Researcher: The surface this nanobody covers lies near the C-terminus of the archaeal 50S ribosomal protein L18e. What does it offer a binder?

Target sequence: MISTGPTNYVVRGIINSLEKEYRKSKKPFLARVIKELKRPTRKKSEVNISKINRYTPEGSNVFVFGKVLSAGTLDHKVNIVAFKYSKSAVAKLKSSKSTIKTLKDWASKPVAPSKVIILG

Starting nanobody: QVQLQESGGGLVQAGGSLRLSCAASGSTFSILAAGWYRQAPGKEREFVAGIIDSRPIGYADSVKGRFTISRDNDTVYLQMNSLKPEDTAVYYCAAAFGYIYIGDPADYYWGQGTQVTVSS

This is the structural model for those sequences.
């Protein structure tokens, strides 16, 4: 499943941290994130701004298991966590006053929101 | 112990109307997202209509303009007008609490279904 290389050591540390948080909060969202991180073929989904705009309400918490790309427009604020972002996607997210984190940064202090929309 | 209870199905003449209801119980969180699916005899279950928060997010082409999804608190509705014999199916309510993975209904809770029969 997860190899023993340095990148996989970092991913294992993230999984362990999230498992501790899941035992405490028992939020189903955390179980889903852990499941995605444990998959042997973590395909990088690519999700454009237009898909985010279509499926998310204002102020919602959004997780992308993949890279956020910049096609389309976002007409509202979201709080987003993704593996990676294109530079132009970051610019568009900042202009909509959205908050932006990587999964790695989020997982260092994992606070699971009560409601989450996952795109992939 | 999340439970979804559909109601409002039955036998109706072509051109008639029915209103399906789906009541959710047993969750400490309100519905984040919900949808209606249907399965006709000998066919695969198909998407009919979906809603995130209070915003409809889509309808199957075969029902556009005739069906309307809506929500009031923890009850989700499907108003079905101008019914046709090809609308005959078991209709299933699906809902997500806490999180939804868009495009992946595996994380939904499902009702047991309600039969809709449209006679000519």
């Amino acid at each position: 499943m997860i190899s023993t290389g340095p990148t996989n050591y970092v991913v294992r540390g993230i999984i362990n941290s999230l498992e501790k948080e899941y035992r405490k909060s028992k939020k189903p969202f955390l179980a889903r994130v852990i499941k995605e991180l444990k998959r042997p073929t973590r395909k990088k989904s690519e999700v454009n701004i237009s898909k985010i705009n279509r499926y998310t309400p204002e102020g919602s918490n959004v997780f992308v298991f993949g890279k956020v790309l910049s096609a389309g427009t976002l007409d509202h604020k979201v709080n987003i966590v993704a593996f990676k972002y294109s530079k132009s996607a970051v610019a568009k997210l900042k202009s909509s006053k959205s908050t932006i984190k990587t999964l790695k940064d989020w997982a260092s202090k994992p606070v699971a929101p009560s409601k989450v929309i996952i795109l992939g | 112990q999340v439970q979804l209870q559909e109601s409002g199905g039955g036998l109706v003449q072509a051109g008639g109307s029915l209103r399906l209801s789906c009541a959710a119980s047993g969750s400490t969180f309100s519905i984040l997202a919900a949808g209606w699916y249907r399965q006709a005899p000998g066919k695969e279950r198909e998407f009919v209509a979906g809603i995130i928060d209070s915003r409809p997010i889509g309808y199957a082409d075969s029902v556009k303009g005739r069906f309307t999804i809506s929500r009031d608190n923890d009850t989700v509705y499907l108003q079905m007008n101008s019914l046709k014999p090809e609308d005959t199916a078991v209709y299933y309510c699906a809902a997500a609490f806490g999180y939804i993975y868009i495009g992946d209904p595996a994380d939904y809770y499902w009702g047991q279904g309600t039969q809709v029969t449209v006679s000519s």

Modeller: It offers a hydrophobic strand, V116 to L119, with K115 just before it and helices bearing R32 and Y55 nearby. The binder's CDR3 hydrogen-bonds along that strand, CDR2 rests against target Y55 and P57, and CDR1 meets target K115. Numbering is sequential along each chain. All structures and outcomes here are predictions, not measurements, and real binding may differ.

Researcher: Call the best design so far the template, and judge each mutant against it. What does G103Y in CDR3 do?

Modeller: It comes out far behind in the prediction. Binder G103 makes no lasting contact, yet with tyrosine there the model cannot place the nanobody reliably. The loop may need glycine's flexibility or small size.

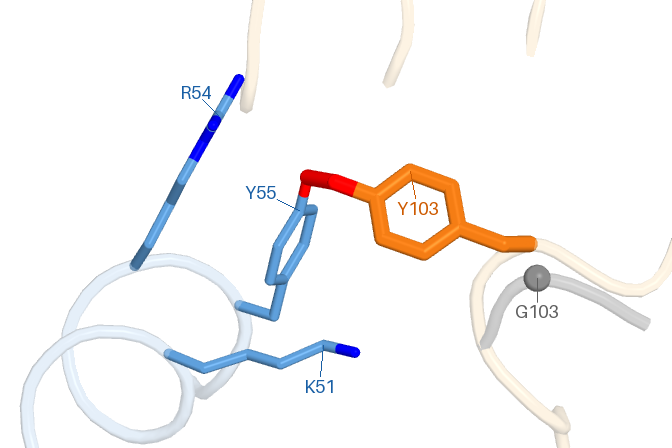
G103Y near target K51, R54 and Y55, with the old side chain gray, the new one orange and target residues blue. Dashes in these pictures mark polar contacts in a single prediction; the text follows the consensus of the predictions, so the two can differ.

Researcher: And Y99E, in the same loop?

Modeller: This is a much poorer predicted binder. The tyrosine lies against target P28, F29, R32, V116 and I118, while the mutant has no dependable pose. A charge probably suits this largely nonpolar patch badly, even beside an arginine.

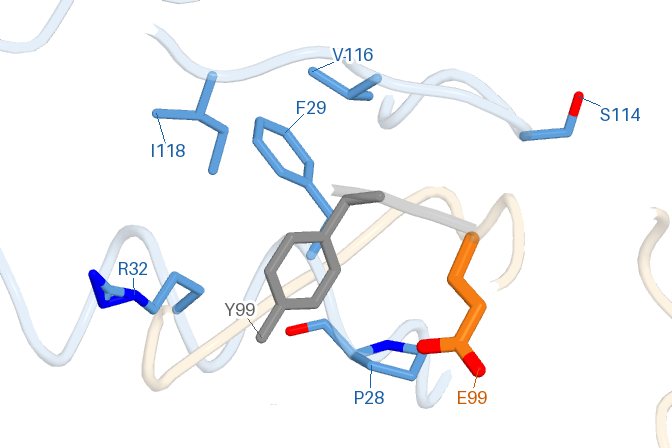
Y99E laid onto the template's pose, with target P28, F29, R32, V116 and I118.

Researcher: What about D107G, late in CDR3?

Modeller: The prediction puts it behind. The aspartate's salt bridge to target R32 disappears, and binder Y101 loses touch with target F65. That charge pair likely helps seat the loop.

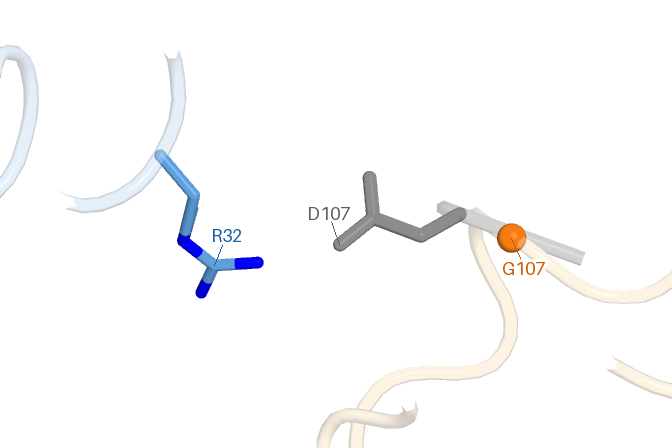
D107G beside target R32.

Researcher: How does Y101H in CDR3 fare?

Modeller: It falls far behind in the prediction. Tyrosine contacts target R32, F65, I118 and G120, but histidine leaves the binding mode uncertain. Its ring may be too polar for this spot.

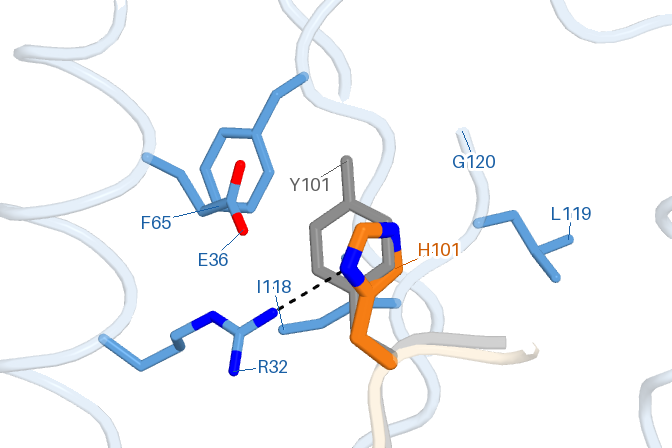
Y101H with target R32, F65, I118 and G120.

Researcher: Suppose F29S in CDR1, R55K in CDR2 and Y101V come together.

Modeller: That gives a better predicted binder, which becomes the template. Binder F29 only grazed target S114, and serine makes no regular contact. Where binder R55 brushed target N53, R54 and T56, lysine hydrogen-bonds to the backbone of N53 and T56 and leans on P57, which binder D53 now also touches. V101 keeps only the contact with target I118. Valine favors strand conformations, which may help, but no single substitution can take the credit.

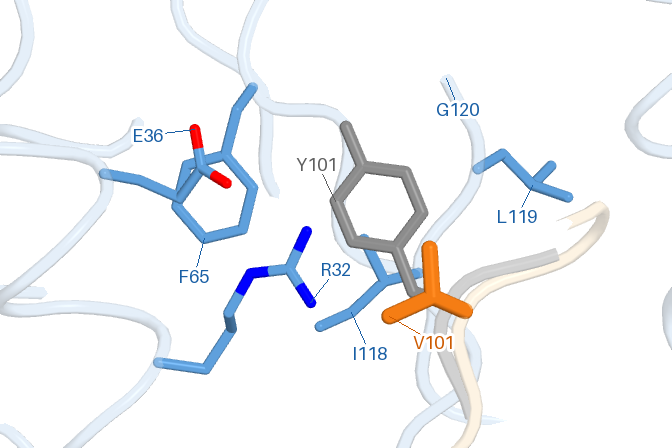
Y101V with target R32, F65, I118 and G120.

Researcher: What happens with G98D in CDR3?

Modeller: Predicted binding is much poorer. Glycine pairs its backbone with target V116, whereas aspartate forms salt bridges with target R32 and K35 in a different pose. The charge may draw the loop away from its strand pairing.

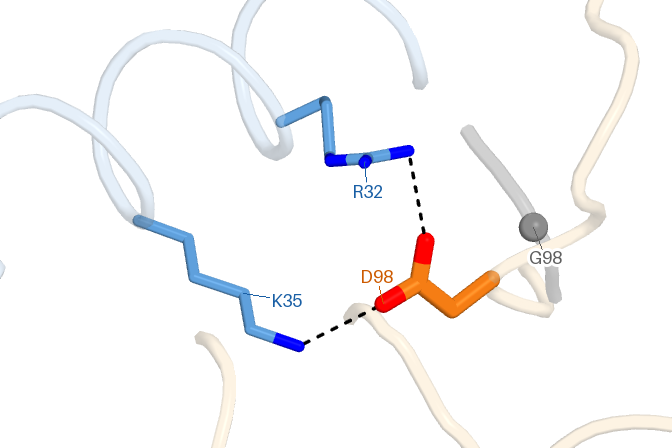
G98D with target R32 and K35, the old binder laid onto the new pose.

Researcher: And D53G in CDR2?

Modeller: It comes out ahead in the prediction and is carried forward. The aspartate touched target P57 and formed a salt bridge with target K115; glycine does neither. However, K115 gains hydrogen bonds to the backbone of binder S30 and F97, and no longer sits near the like charge of binder R71. Removing the aspartate seems to free the lysine for a better position.

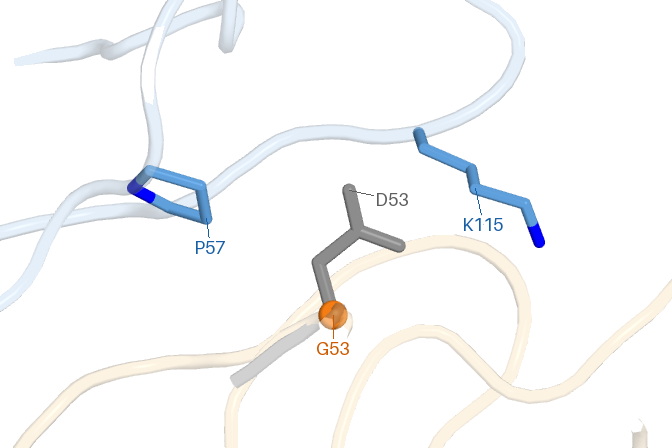
D53G with target P57 and K115.

Researcher: What of I100V, D104G and D107N, all in CDR3?

Modeller: Together they make a poorer predicted binder. Valine preserves isoleucine's backbone bonds to target V116 and I118 and its packing against I117. Both aspartates' salt bridges to target R32 vanish, as do binder F97's bond to target K115 and binder I102's contact with target I117. The lost charges are a plausible cause, consistent with D107G, though not isolated here.

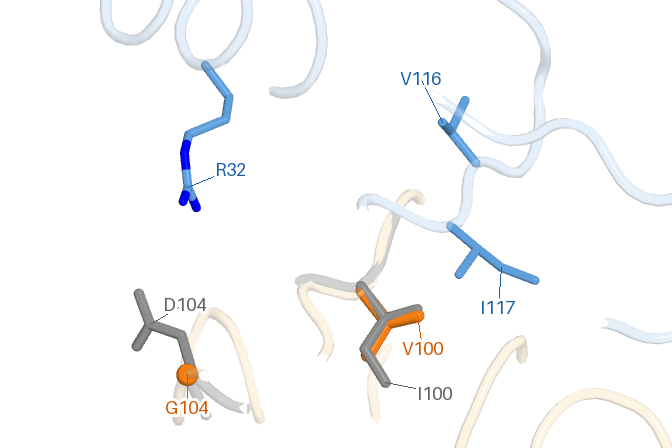
I100V and D104G with target R32, V116 and I117.

Researcher: Staying in CDR3, how about F97K, V101Y and I102F?

Modeller: The prediction leaves this mutant far behind, without a reliable pose. In the template, F97's backbone bonds to target K115, V101 touches target R32 and I118, and I102 nestles against target Y55, I117 and L119 while pairing with I118's backbone. Lysine might repel K115, or phenylalanine might crowd its site. The restored tyrosine was tolerated in the starting design.

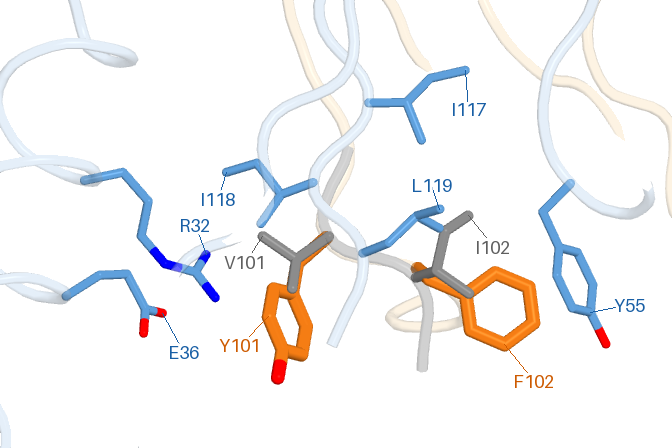
I102F and V101Y with target R32, Y55, I117, I118 and L119.

Researcher: What about S30T in CDR1, with I100L and I102M?

Modeller: That is a far poorer predicted binder, and its placement is uncertain. Binder S30 hydrogen-bonds to target K115, and both isoleucines pair with the target strand. Leucine and methionine lack the beta branching that favors strands, so these mild-looking substitutions may loosen the pairing, although threonine could also contribute.

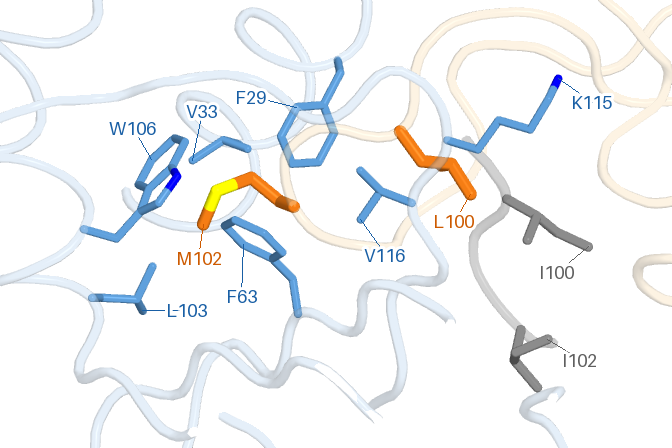
I100L and I102M laid onto the template's pose, with target F29, V33, F63, K115 and V116.

Researcher: And I57E in CDR2, with I100S and D107N?

Modeller: They land far behind in the prediction, and no convincing complex emerges. Binder I57 and I100 covered target Y55 and I117 respectively, and binder D107 paired with target R32. Two hydrophobic side chains and a salt bridge go at once, so any could matter.

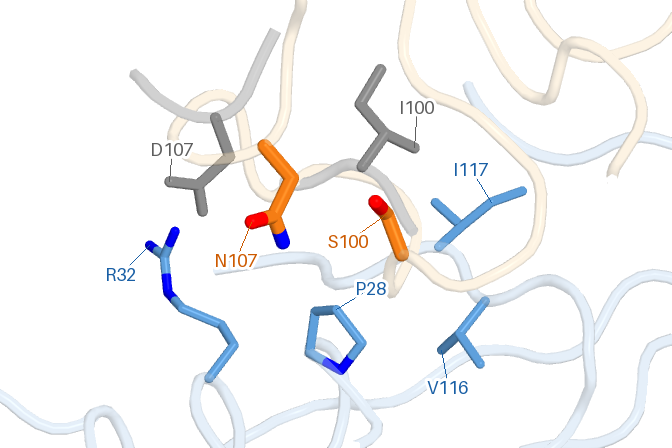
I100S and D107N laid onto the template's pose, with target R32, V116 and I117.

Researcher: How does Y99R compare?

Modeller: It is a much poorer predicted binder. Tyrosine's contacts around target F29, V116 and I118 give way to an unsettled pose. With glutamate also faring badly, this patch appears to disfavor either charge, and target R32 may additionally repel arginine.

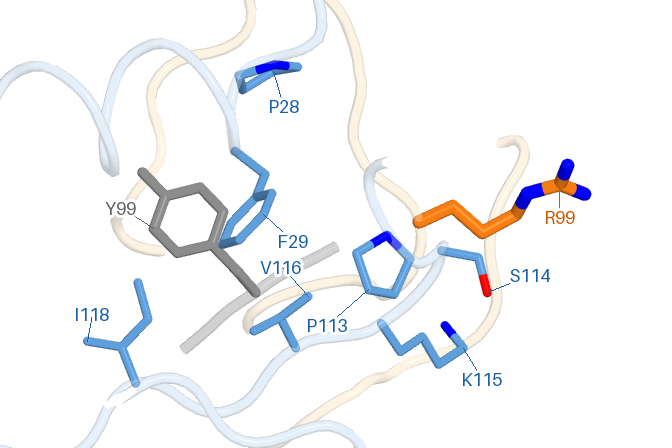
Y99R laid onto the template's pose, with target P28, F29, V116 and I118.

Researcher: What does I102W do?

Modeller: It trails by a wide margin in the prediction. Tryptophan keeps the backbone bond to target I118 and the contacts with Y55 and L119, but trades I117 for K51. Binder G98 gains a backbone bond to target K115, while binder K55 and F97 lose their bonds to target T56 and K115. The bulky ring seems to disturb the surrounding fit.

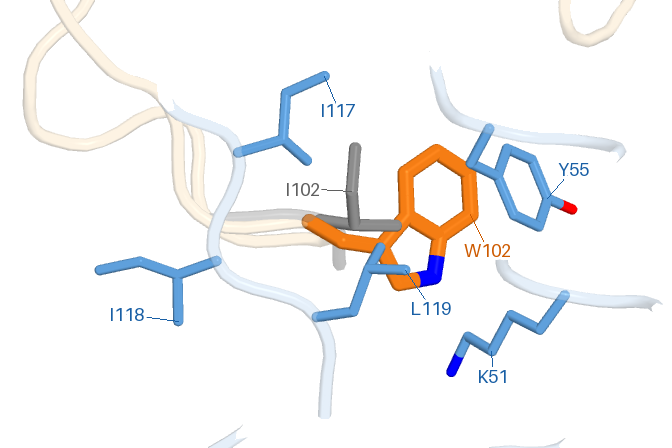
I102W with target K51, Y55, I117, I118 and L119.

Researcher: And Y99V?

Modeller: This mutant is a better predicted binder and takes over as the template. Valine retains target R32 and I118 but gives up P28, F29 and V116. Binder V101 also loses its contact with R32, and binder D104 its salt bridge. Those losses don't explain the gain; perhaps an uncharged, beta-branched residue steadies the paired strand.

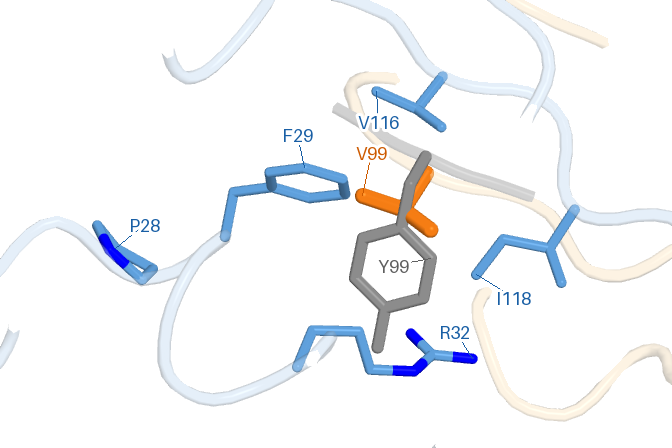
Y99V with target P28, F29, R32, V116 and I118.

Researcher: What if S30Q, I52Y in CDR2 and V99M are combined?

Modeller: The combination comes out far behind in the prediction, with no trustworthy pose. Binder S30 held target K115, binder I52 fitted against target Y55, P57 and I117, and binder V99 touched target R32 and I118. All three replacements are larger, so crowding is possible.

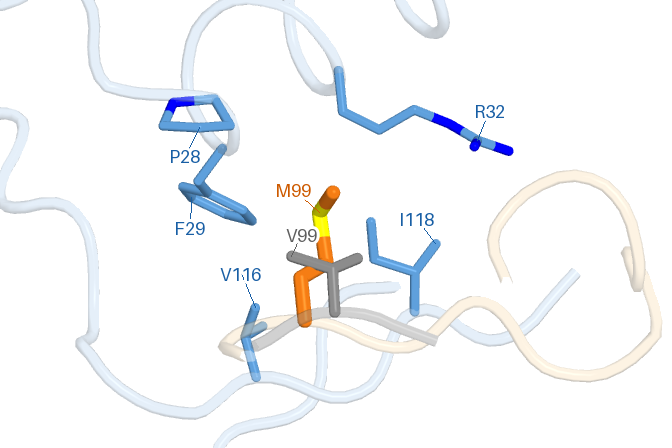
V99M with target P28, F29, R32, V116 and I118.

Researcher: What about I102M alone?

Modeller: It makes a poorer predicted binder. Methionine still bonds to the backbone of target I118 and touches Y55 and L119, but misses I117, as tryptophan did. Isoleucine's compact branch seems to fill that corner better.

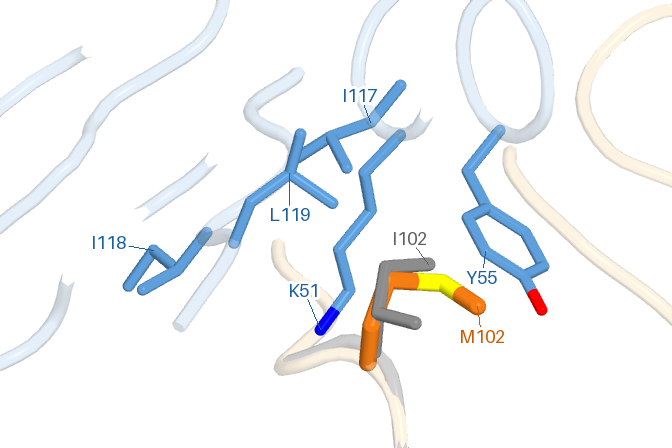
I102M with target Y55, I117, I118 and L119.

Researcher: And I52V, I57W and I102S together?

Modeller: Predicted binding is far poorer, and the nanobody finds no clear position. All three isoleucines pressed against target Y55, and those at 52 and 102 also met target I117. Shrinking one, enlarging another and making the third polar probably breaks up this hydrophobic cluster.

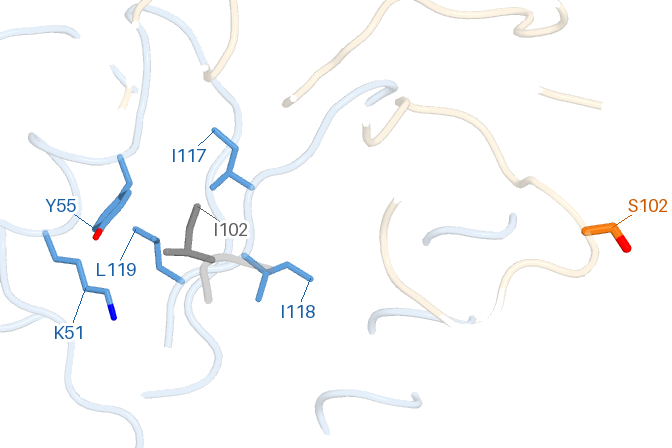
I102S laid onto the template's pose, with target Y55, I117, I118 and L119.

Researcher: How do G98V, I100M and D107W fare?

Modeller: They finish well behind in the prediction, again with an uncertain pose. Binder G98 and I100 supplied backbone bonds to the target strand, and D107 the salt bridge to target R32. Tryptophan cannot replace that charge, and the other two may upset the pairing, but their shares cannot be separated.

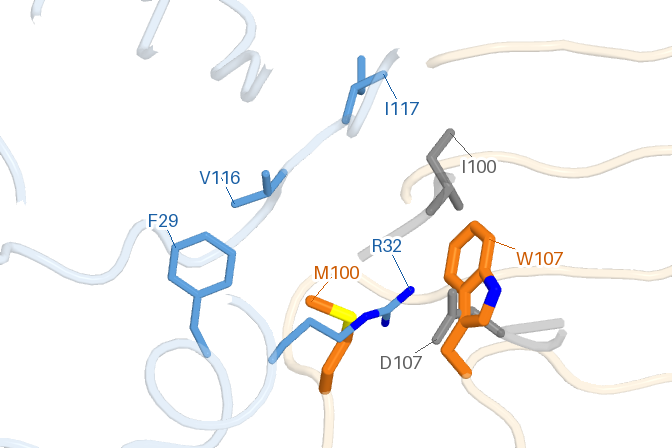
I100M and D107W laid onto the template's pose, with target R32, V116 and I117.

Researcher: And G98N?

Modeller: It comes out about level in the prediction, so the template stays. Asparagine keeps glycine's backbone bond to target V116 and adds a hydrogen bond to the backbone of target S114, with no evident benefit. A side chain can therefore fit here, which suggests that aspartate's trouble was its charge.

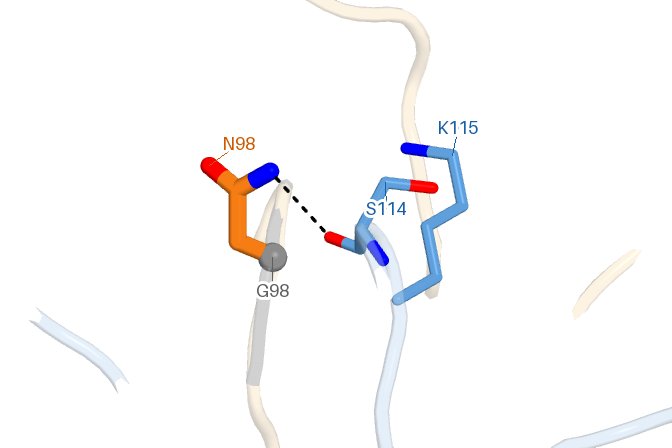
G98N with target S114 and K115.

Researcher: Which design is best overall?

Modeller: The one carrying F29S, D53G, R55K, Y99V and Y101V. It is a far better predicted binder than the starting nanobody, and its interface is modelled with confidence.

Final sequence: QVQLQESGGGLVQAGGSLRLSCAASGSTSSILAAGWYRQAPGKEREFVAGIIGSKPIGYADSVKGRFTISRDNDTVYLQMNSLKPEDTAVYYCAAAFGVIVIGDPADYYWGQGTQVTVSS

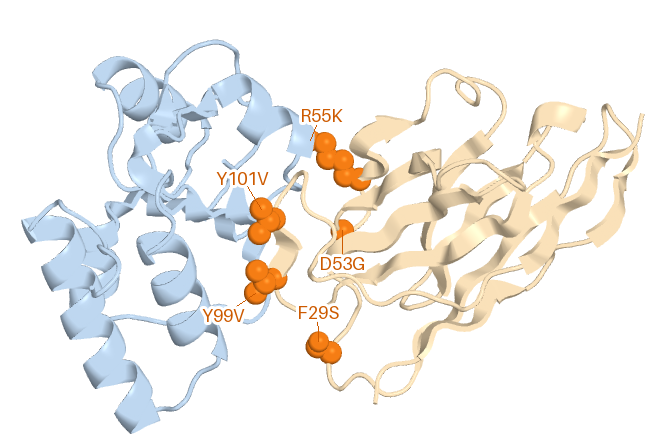
The final complex, with the target pale blue, the binder pale orange and side chains that differ from the start as orange spheres.

Researcher: So what does this target want from a binder?

Modeller: The predictions favor a CDR3 that pairs with the target strand, through backbone bonds from binder 98, 100 and 102 to target V116 and I118. They favor glycine or asparagine at 98, compact beta-branched hydrophobic residues from 99 to 102, and glycine at 103. Binder I52, I57 and I102 cluster around target Y55, binder K55 bonds to the neighboring backbone, and an aspartate at binder 107 meets target R32. Target K115 is best held by binder S30 and the backbone of F97, with glycine at binder 53.

They disfavor aspartate at binder 98, either charge at 99, histidine at 101, tryptophan or methionine at 102, tyrosine at 103 and removal of the charge at 107. On this surface, preserving the strand pairing appears to matter more than adding side-chain contacts.